The target is a bacterial DUF2203 family protein.

Target sequence: MKLFTVEEANRLLPKVRAIVEEIQRAHRQLRAFREEARRAAQKSEANGGIDGGALFAAALVGMSERILELETLGVQLKDCERGLVDFPHLRDGRVVLLCWHVGEGDQIEWWHEWDAGFAGRQRL

Starting nanobody, numbered sequentially along the chain: QVQLVESGGGLVQPRGSLRLSCAASGFTSSILVMSWYRQAPGKEREMVSTIVLDIGITNYSDSVKGRFTISRDNAKNTVYLHMNSLKPEDTAVYYCNAQIKGGRPWGQGTQVTVSS

In silico complex, binder last:
Amino acid sequence: MKLFTVEEANRLLPKVRAIVEEIQRAHRQLRAFREEARRAAQKSEANGGIDGGALFAAALVGMSERILELETLGVQLKDCERGLVDFPHLRDGRVVLLCWHVGEGDQIEWWHEWDAGFAGRQRL
Amino acid sequence: QVQLVESGGGLVQPRGSLRLSCAASGFTSSILVMSWYRQAPGKEREMVSTIVLDIGITNYSDSVKGRFTISRDNAKNTVYLHMNSLKPEDTAVYYCNAQIKGGRPWGQGTQVTVSS
Repeated sequence: MKLFTVEEANRLLPKVRAIVEEIQRAHRQLRAFREEARRAAQKSEANGGIDGGALFAAALVGMSERILELETLGVQLKDCERGLVDFPHLRDGRVVLLCWHVGEGDQIEWWHEWDAGFAGRQRL
Repeated sequence: QVQLVESGGGLVQPRGSLRLSCAASGFTSSILVMSWYRQAPGKEREMVSTIVLDIGITNYSDSVKGRFTISRDNAKNTVYLHMNSLKPEDTAVYYCNAQIKGGRPWGQGTQVTVSS
């Protein structure tokens, strides 16, 4: 586990945003592909052509690589769809989580307890 | 369940040294962080020192930095607070705390008194 100060997390945030936006895009592509495959299966149609399979595989590989990149940075991905991440942070004798998602600004403004989720966020 | 037992408190002269121990027992594999807090009469409990057990990162309040050292034995079930250059304002009950999933159990505390 890597610990971040607020300043360290904020310095990393532009890189994290770029990675998370790529994860979001890949997630949307995979969801769309799975939905189309489900519809084709319900109509007893063959699903997945060579072109569709290649795009699906590329999205899987790309998403996996971006998730690994976040893990290597010590950043925790919590929700691919929202682009929600947590940064481990030492606060008053305990590990808490600095909390940010793509829809928020260029600085981290929120934290929550280790056992709390997004709903338990508190302003810095 | 985790139980914490502090020991090593006592009366000490200013500029003296003391070592506190916190022995953890029970479900100790769940402990993420062990910390020392202190509470002087009429004051709120405050963080003194912290160790994050899996990575060994330590932290100190500004009031004790450079004078106190937190450490852990090889068994990883006991942490120590080495207190040097003690001052009268260090007089407090010292509490051990653990961060575990679903809780933050506390020890009963050990009194440290620094007086000339």

All structures and binding effects here are computed predictions, not experimental measurements.

## Candidate 1

What does V52A+I100T do to the starting nanobody? Predicted affinity decreases sharply, and the starting design stays. The binder's Val52, in CDR2, grazes the target's Met1, Leu3, Leu90 and Val95, while Ile100 in CDR3 brushes target Asp115. Both swaps remove hydrophobic bulk, but without a reliable pose the cause is uncertain.

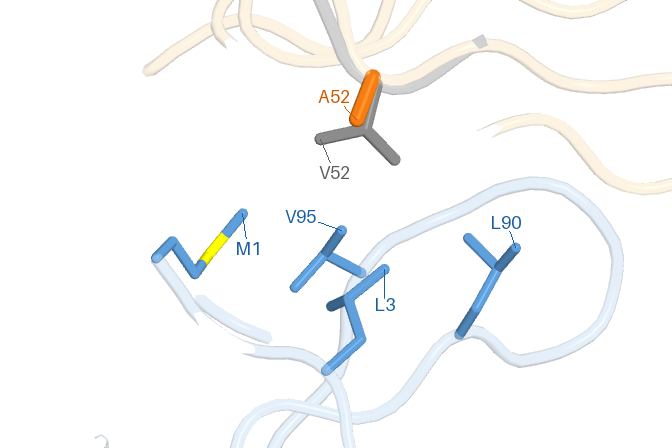
V52A on the earlier pose, near target Met1, Leu3, Leu90 and Val95, with the old side chain gray, the new orange and target residues blue. The close-ups each come from a single predicted structure, whose polar contacts are dashed; the discussion ignores those that don't recur across predictions.

## Candidate 2

How does L32E+I55D fare? Predicted affinity is essentially unchanged, so neither swap is kept. In CDR1, Glu32 retains leucine's contact with target Trp114 but loses Val95. In CDR2, Asp55 gives up isoleucine's packing against target Leu3 and only skims Met1. The binder shifts, and a new hydrogen bond from its Thr50 to the target's Gly93 backbone may help offset those lost by binder Ser35 and Tyr37.

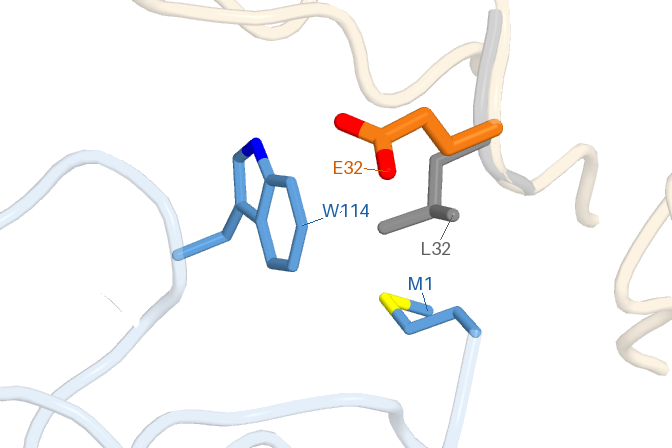
L32E beside target Met1 and Trp114, with the old binder overlaid on the new pose.

## Candidate 3

What comes of V33D+N59I? The candidate is predicted to bind more weakly and is dropped. Binder Val33 lightly touches target Gly93 and Val95, and Asn59 rests on target Leu90. After the swaps the nanobody docks differently, with Asp33 forming a salt bridge to target Arg34 and Ile59 meeting target Phe56. These pairings apparently fail to make up for the original arrangement.

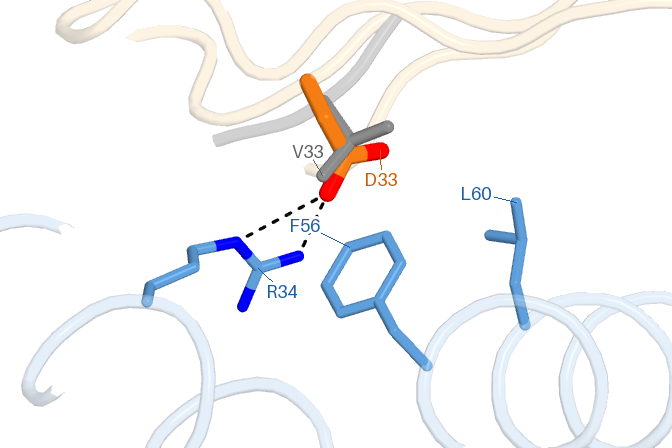
V33D with target Arg34, Phe56 and Leu60, the old binder overlaid on the new pose.

## Candidate 4

Where does V52I+I55V+G102N lead? The modelled interaction gets much weaker, and the starting design remains. Binder position 52 grows beside the target's hydrophobic residues, position 55 shrinks against target Leu3, and position 102 loses a flexible glycine whose backbone hydrogen-bonds to target Asp115. No dependable pose emerges to show which matters.

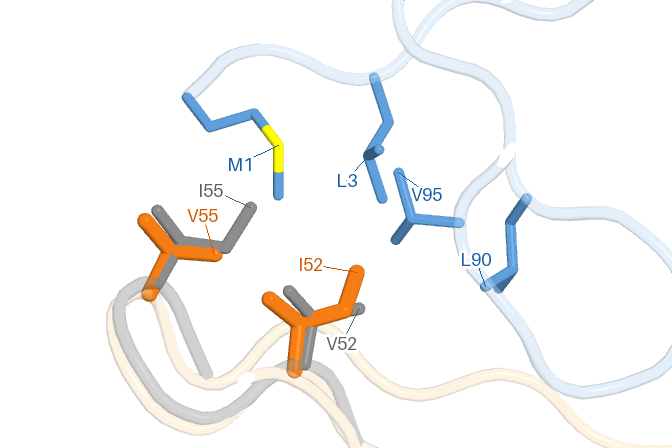
V52I+I55V on the earlier pose, near target Met1, Leu3, Leu90 and Val95.

## Candidate 5

What is the effect of I57S+N59H in CDR2? Predicted affinity increases, making this the best design so far. Ser57 only grazes target Leu3, where isoleucine sat firmly, while His59 keeps asparagine's contact with target Leu90. Binder Asp54 now settles against target Met1. That contact, or histidine's broader face against leucine, may explain the gain.

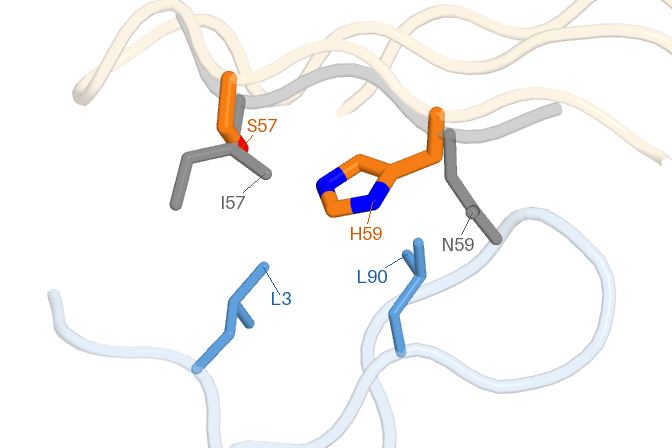
I57S+N59H beside target Leu3 and Leu90.

## Candidate 6

How does the new design respond to V33S+V52Q+K101I? These swaps are predicted to weaken binding greatly and are discarded. Binder Val33 now leans on target Val95, Val52 borders target Met1, Leu3 and Leu90, and Lys101 brushes target Asp115. A longer, polar glutamine may suit those greasy neighbours poorly, but there is no credible pose to check.

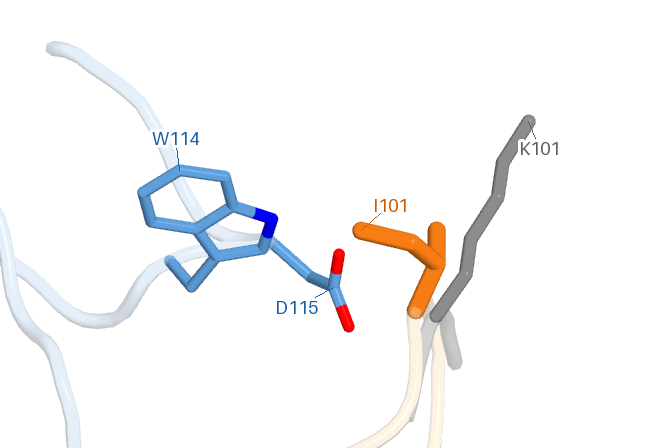
K101I on the earlier pose, near target Trp114 and Asp115.

## Candidate 7

What happens with L32D+V52I+K101Q? Predicted affinity decreases steeply, with no convincing pose, so candidate 5 stays. Binder Leu32 loses the nonpolar side chain that meets target Met1, Val95 and Trp114, and Lys101 loses its charge near target Asp115. Since the candidate with Glu32 held level, charge at 32 is an incomplete explanation. Replacing binder Val52 is again a suspect.

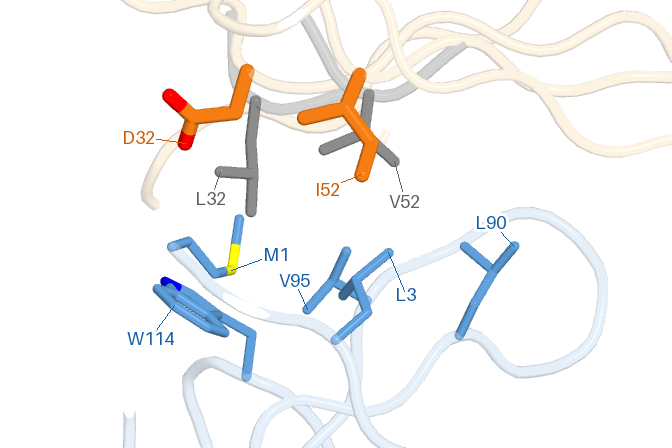
L32D+V52I on the earlier pose, near target Met1, Leu3, Leu90, Val95 and Trp114.

## Candidate 8

What does V33S+L53I+G102R bring? The candidate is predicted to bind more tightly and becomes the best design so far. Ser33 trades valine's packing on target Val95 for a faint touch on Gly93, and Arg102 loses glycine's backbone hydrogen bond to target Asp115. Position 53 makes no lasting contact either way.

The gain may arise nearby: binder Val52 now presses on target Val95, while binder Met47 packs against target Gly93 and Thr50 hydrogen-bonds to its backbone. V33S also appears in candidate 6, so its companions evidently matter.

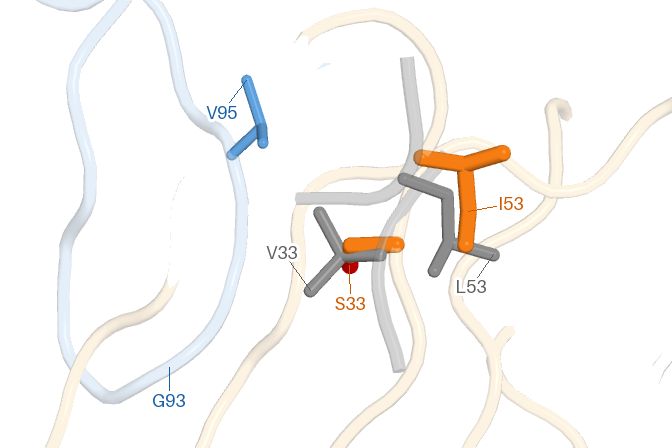
V33S+L53I with target Gly93 and Val95.

## Candidate 9

What follows from V52W+R104E? The modelled interaction gets far weaker, and both swaps are rejected. Tryptophan is much bulkier than the valine lying against target Val95. Binder Arg104, in CDR3, packs against target Arg94 despite their like charges, so glutamate looks a natural partner, yet no reliable pose forms. Crowding at 52 could mask a benefit, or the arginine packing may itself be valuable.

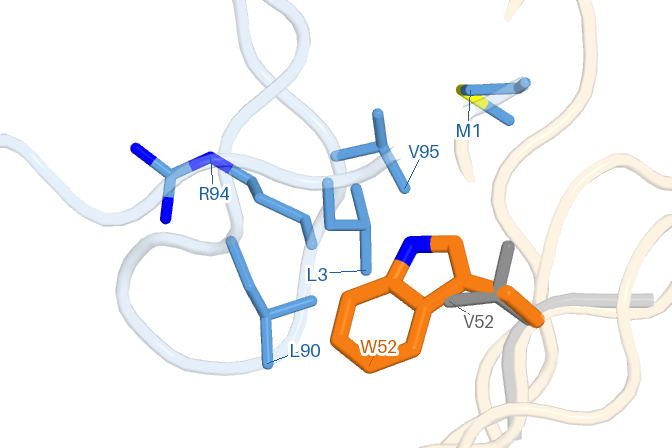
V52W on the earlier pose, near target Met1, Leu3, Leu90, Arg94 and Val95.

## Candidate 10

What about L32I+I100L? The pair is predicted to strengthen binding and is carried forward. At this stage binder Leu32 packs only against target Trp114, whereas Ile32 also reaches Val95. Neither residue at binder position 100 holds a steady contact. Isoleucine's branching may fit this hydrophobic patch better, though an indirect contribution from Leu100 is possible.

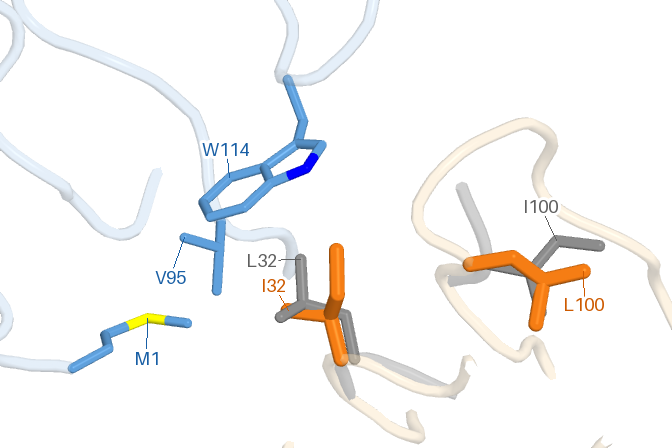
L32I+I100L with target Met1, Val95 and Trp114.

## Candidate 11

How does V52T+I55V+R104F compare with the best design so far? It is predicted to bind much more weakly and is set aside. Binder position 52 moves from target Val95 to Met1 and Leu3, position 55 leaves Leu3 for Met1, and Phe104 keeps arginine's contact with target Arg94.

Binder Thr50 gains target Leu90, and Ser57 hydrogen-bonds to the target's Met1 backbone. However, Thr50 loses its hold on target Gly93, and binder Met47 leaves target Asp92. Loosening the grip on this loop plausibly outweighs the additions.

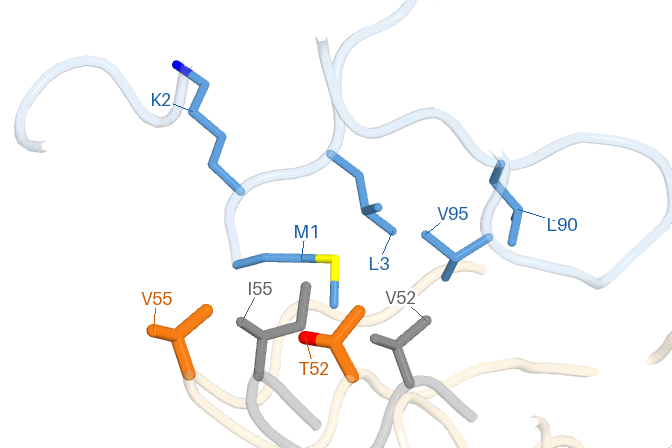
V52T+I55V beside target Met1, Lys2, Leu3, Leu90 and Val95.

## Candidate 12

What results from D54H+I55F+R104Y? Predicted affinity decreases markedly, so candidate 10 stands. Binder Asp54 now hydrogen-bonds to the target's Met1 backbone, Ile55 meets target Leu3, and Arg104 lies along target Arg94. Rings at all three positions may disturb those fits, but the pose is too uncertain to tell.

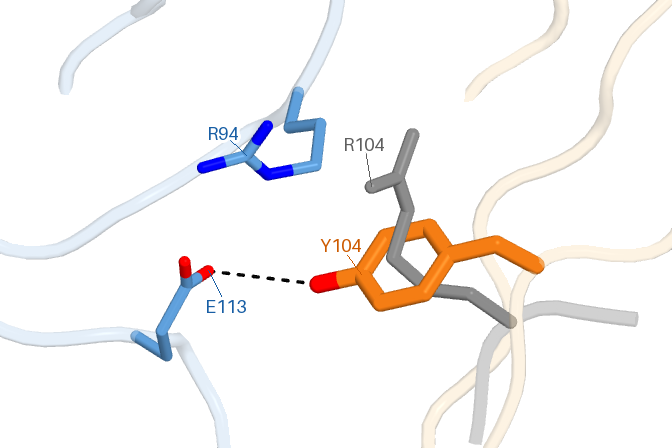
R104Y near target Arg94 and Glu113.

## Candidate 13

What does D54I+I55V change? The modelled interaction gets weaker, and the swaps are not kept. Ile54 still touches target Met1, but its side chain cannot supply aspartate's hydrogen bond. The shorter Val55 contacts Met1 instead of target Leu3. Either loss could account for the decline.

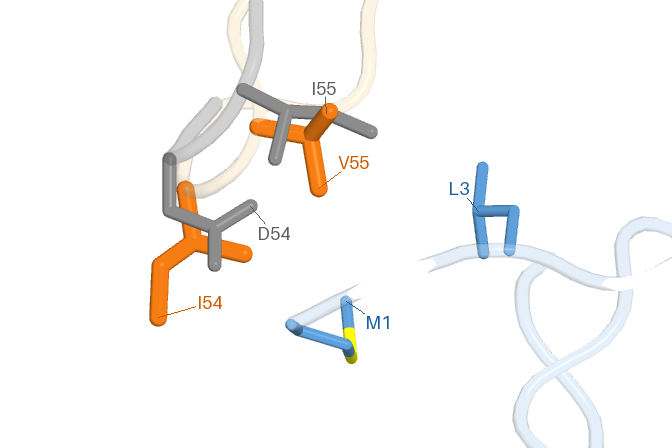
D54I+I55V beside target Met1 and Leu3.

## Candidate 14

How does S33D+D54Y turn out? It is predicted to weaken binding severely, leaving the best design so far in place. Binder position 33 gains a charge beside target Gly93, and a large ring replaces the aspartate bonded to target Met1. Both could be awkward fits, though no trustworthy pose confirms this.

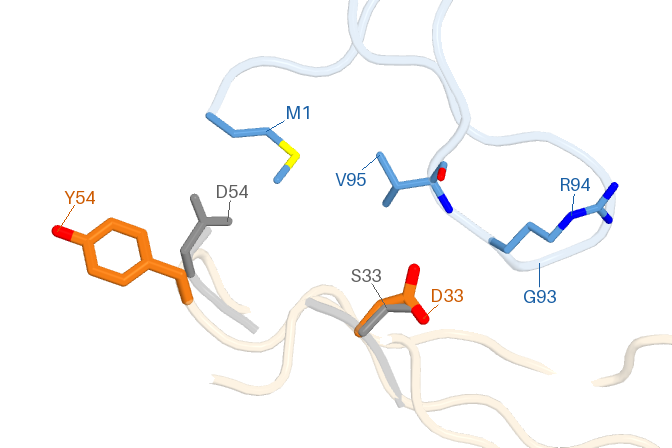
S33D+D54Y on the earlier pose, near target Met1, Gly93, Arg94 and Val95.

## Candidate 15

What is the outcome of S35R+R102A+R104I? The candidate is predicted to bind far more weakly and is dropped. Binder Ser35 hydrogen-bonds to the target's Gly93 backbone, where a long arginine may not fit. The other swaps shorten binder side chains that brush target Asp115 and pack against target Arg94. Without a reliable pose, their effects cannot be separated.

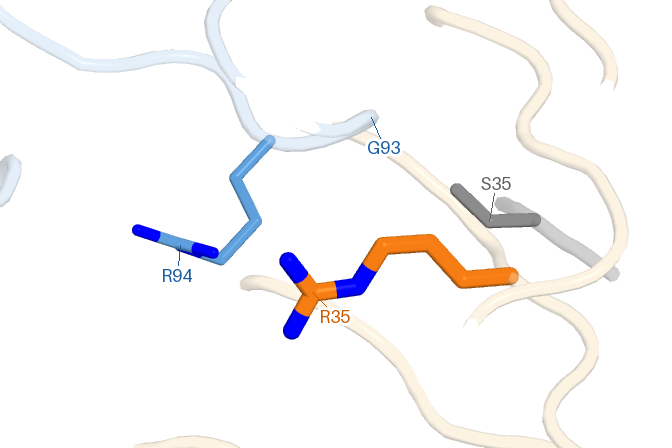
S35R beside target Gly93 and Arg94.

## Candidate 16

What does S33M+D54P+R104I do? Predicted affinity decreases substantially, no dependable pose appears, and the swaps are rejected. Methionine adds bulk near target Gly93, proline removes the carboxylate beside target Met1 and stiffens CDR2, and isoleucine shortens the side chain facing target Arg94. Any of these could contribute.

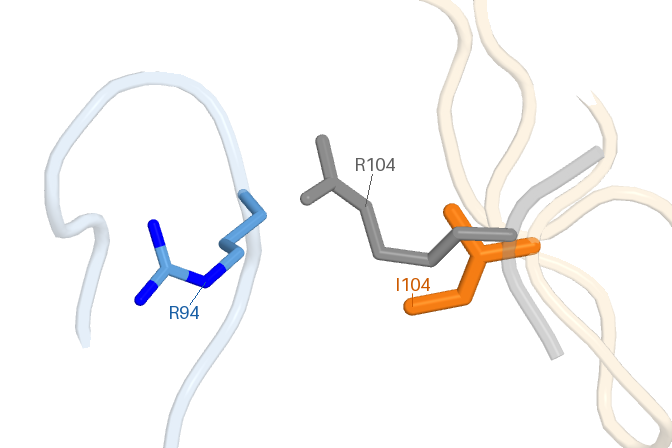
R104I on the earlier pose, near target Arg94.

## What the target wants

The best design overall is candidate 10, carrying L32I+V33S+L53I+I57S+N59H+I100L+G102R. It is predicted to bind much more tightly than the starting nanobody, with moderate confidence in the modelled interface.

Final sequence: QVQLVESGGGLVQPRGSLRLSCAASGFTSSIISMSWYRQAPGKEREMVSTIVIDIGSTHYSDSVKGRFTISRDNAKNTVYLHMNSLKPEDTAVYYCNAQLKRGRPWGQGTQVTVSS

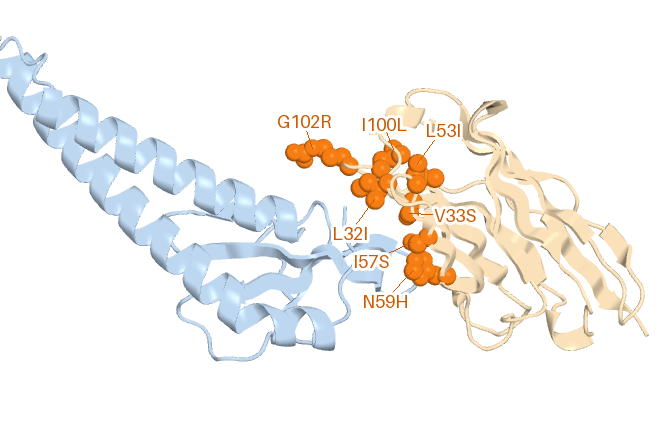
The final complex, with the target pale blue, the binder pale orange and changed side chains as orange spheres.

The predictions favor a binder that grips the backbone of the target's Asp92–Gly93 loop and covers the hydrophobic residues nearby. Small hydroxyl side chains at binder Ser35 and Thr50 hydrogen-bond to Gly93, binder Tyr37 bonds to Asp92, and binder Met47 packs against both. Binder Gln99 and Asp54 add polar links to the backbones of target Val95 and Met1.

For packing, the predictions favor branched nonpolar side chains: binder Ile32 against target Val95 and Trp114, Val52 against Val95, and Ile55 against Leu3. Binder His59 covers target Leu90, and small serines are accommodated at binder positions 33 and 57.

The predictions argue against replacing binder Val52, Asp54 or Arg104, despite the last one's like charge with target Arg94. Every candidate altering one of them has lower predicted affinity, as do those with aspartate or methionine at binder position 33, arginine at 35, or valine or phenylalanine at 55. Because swaps always come in groups, these preferences remain inferences.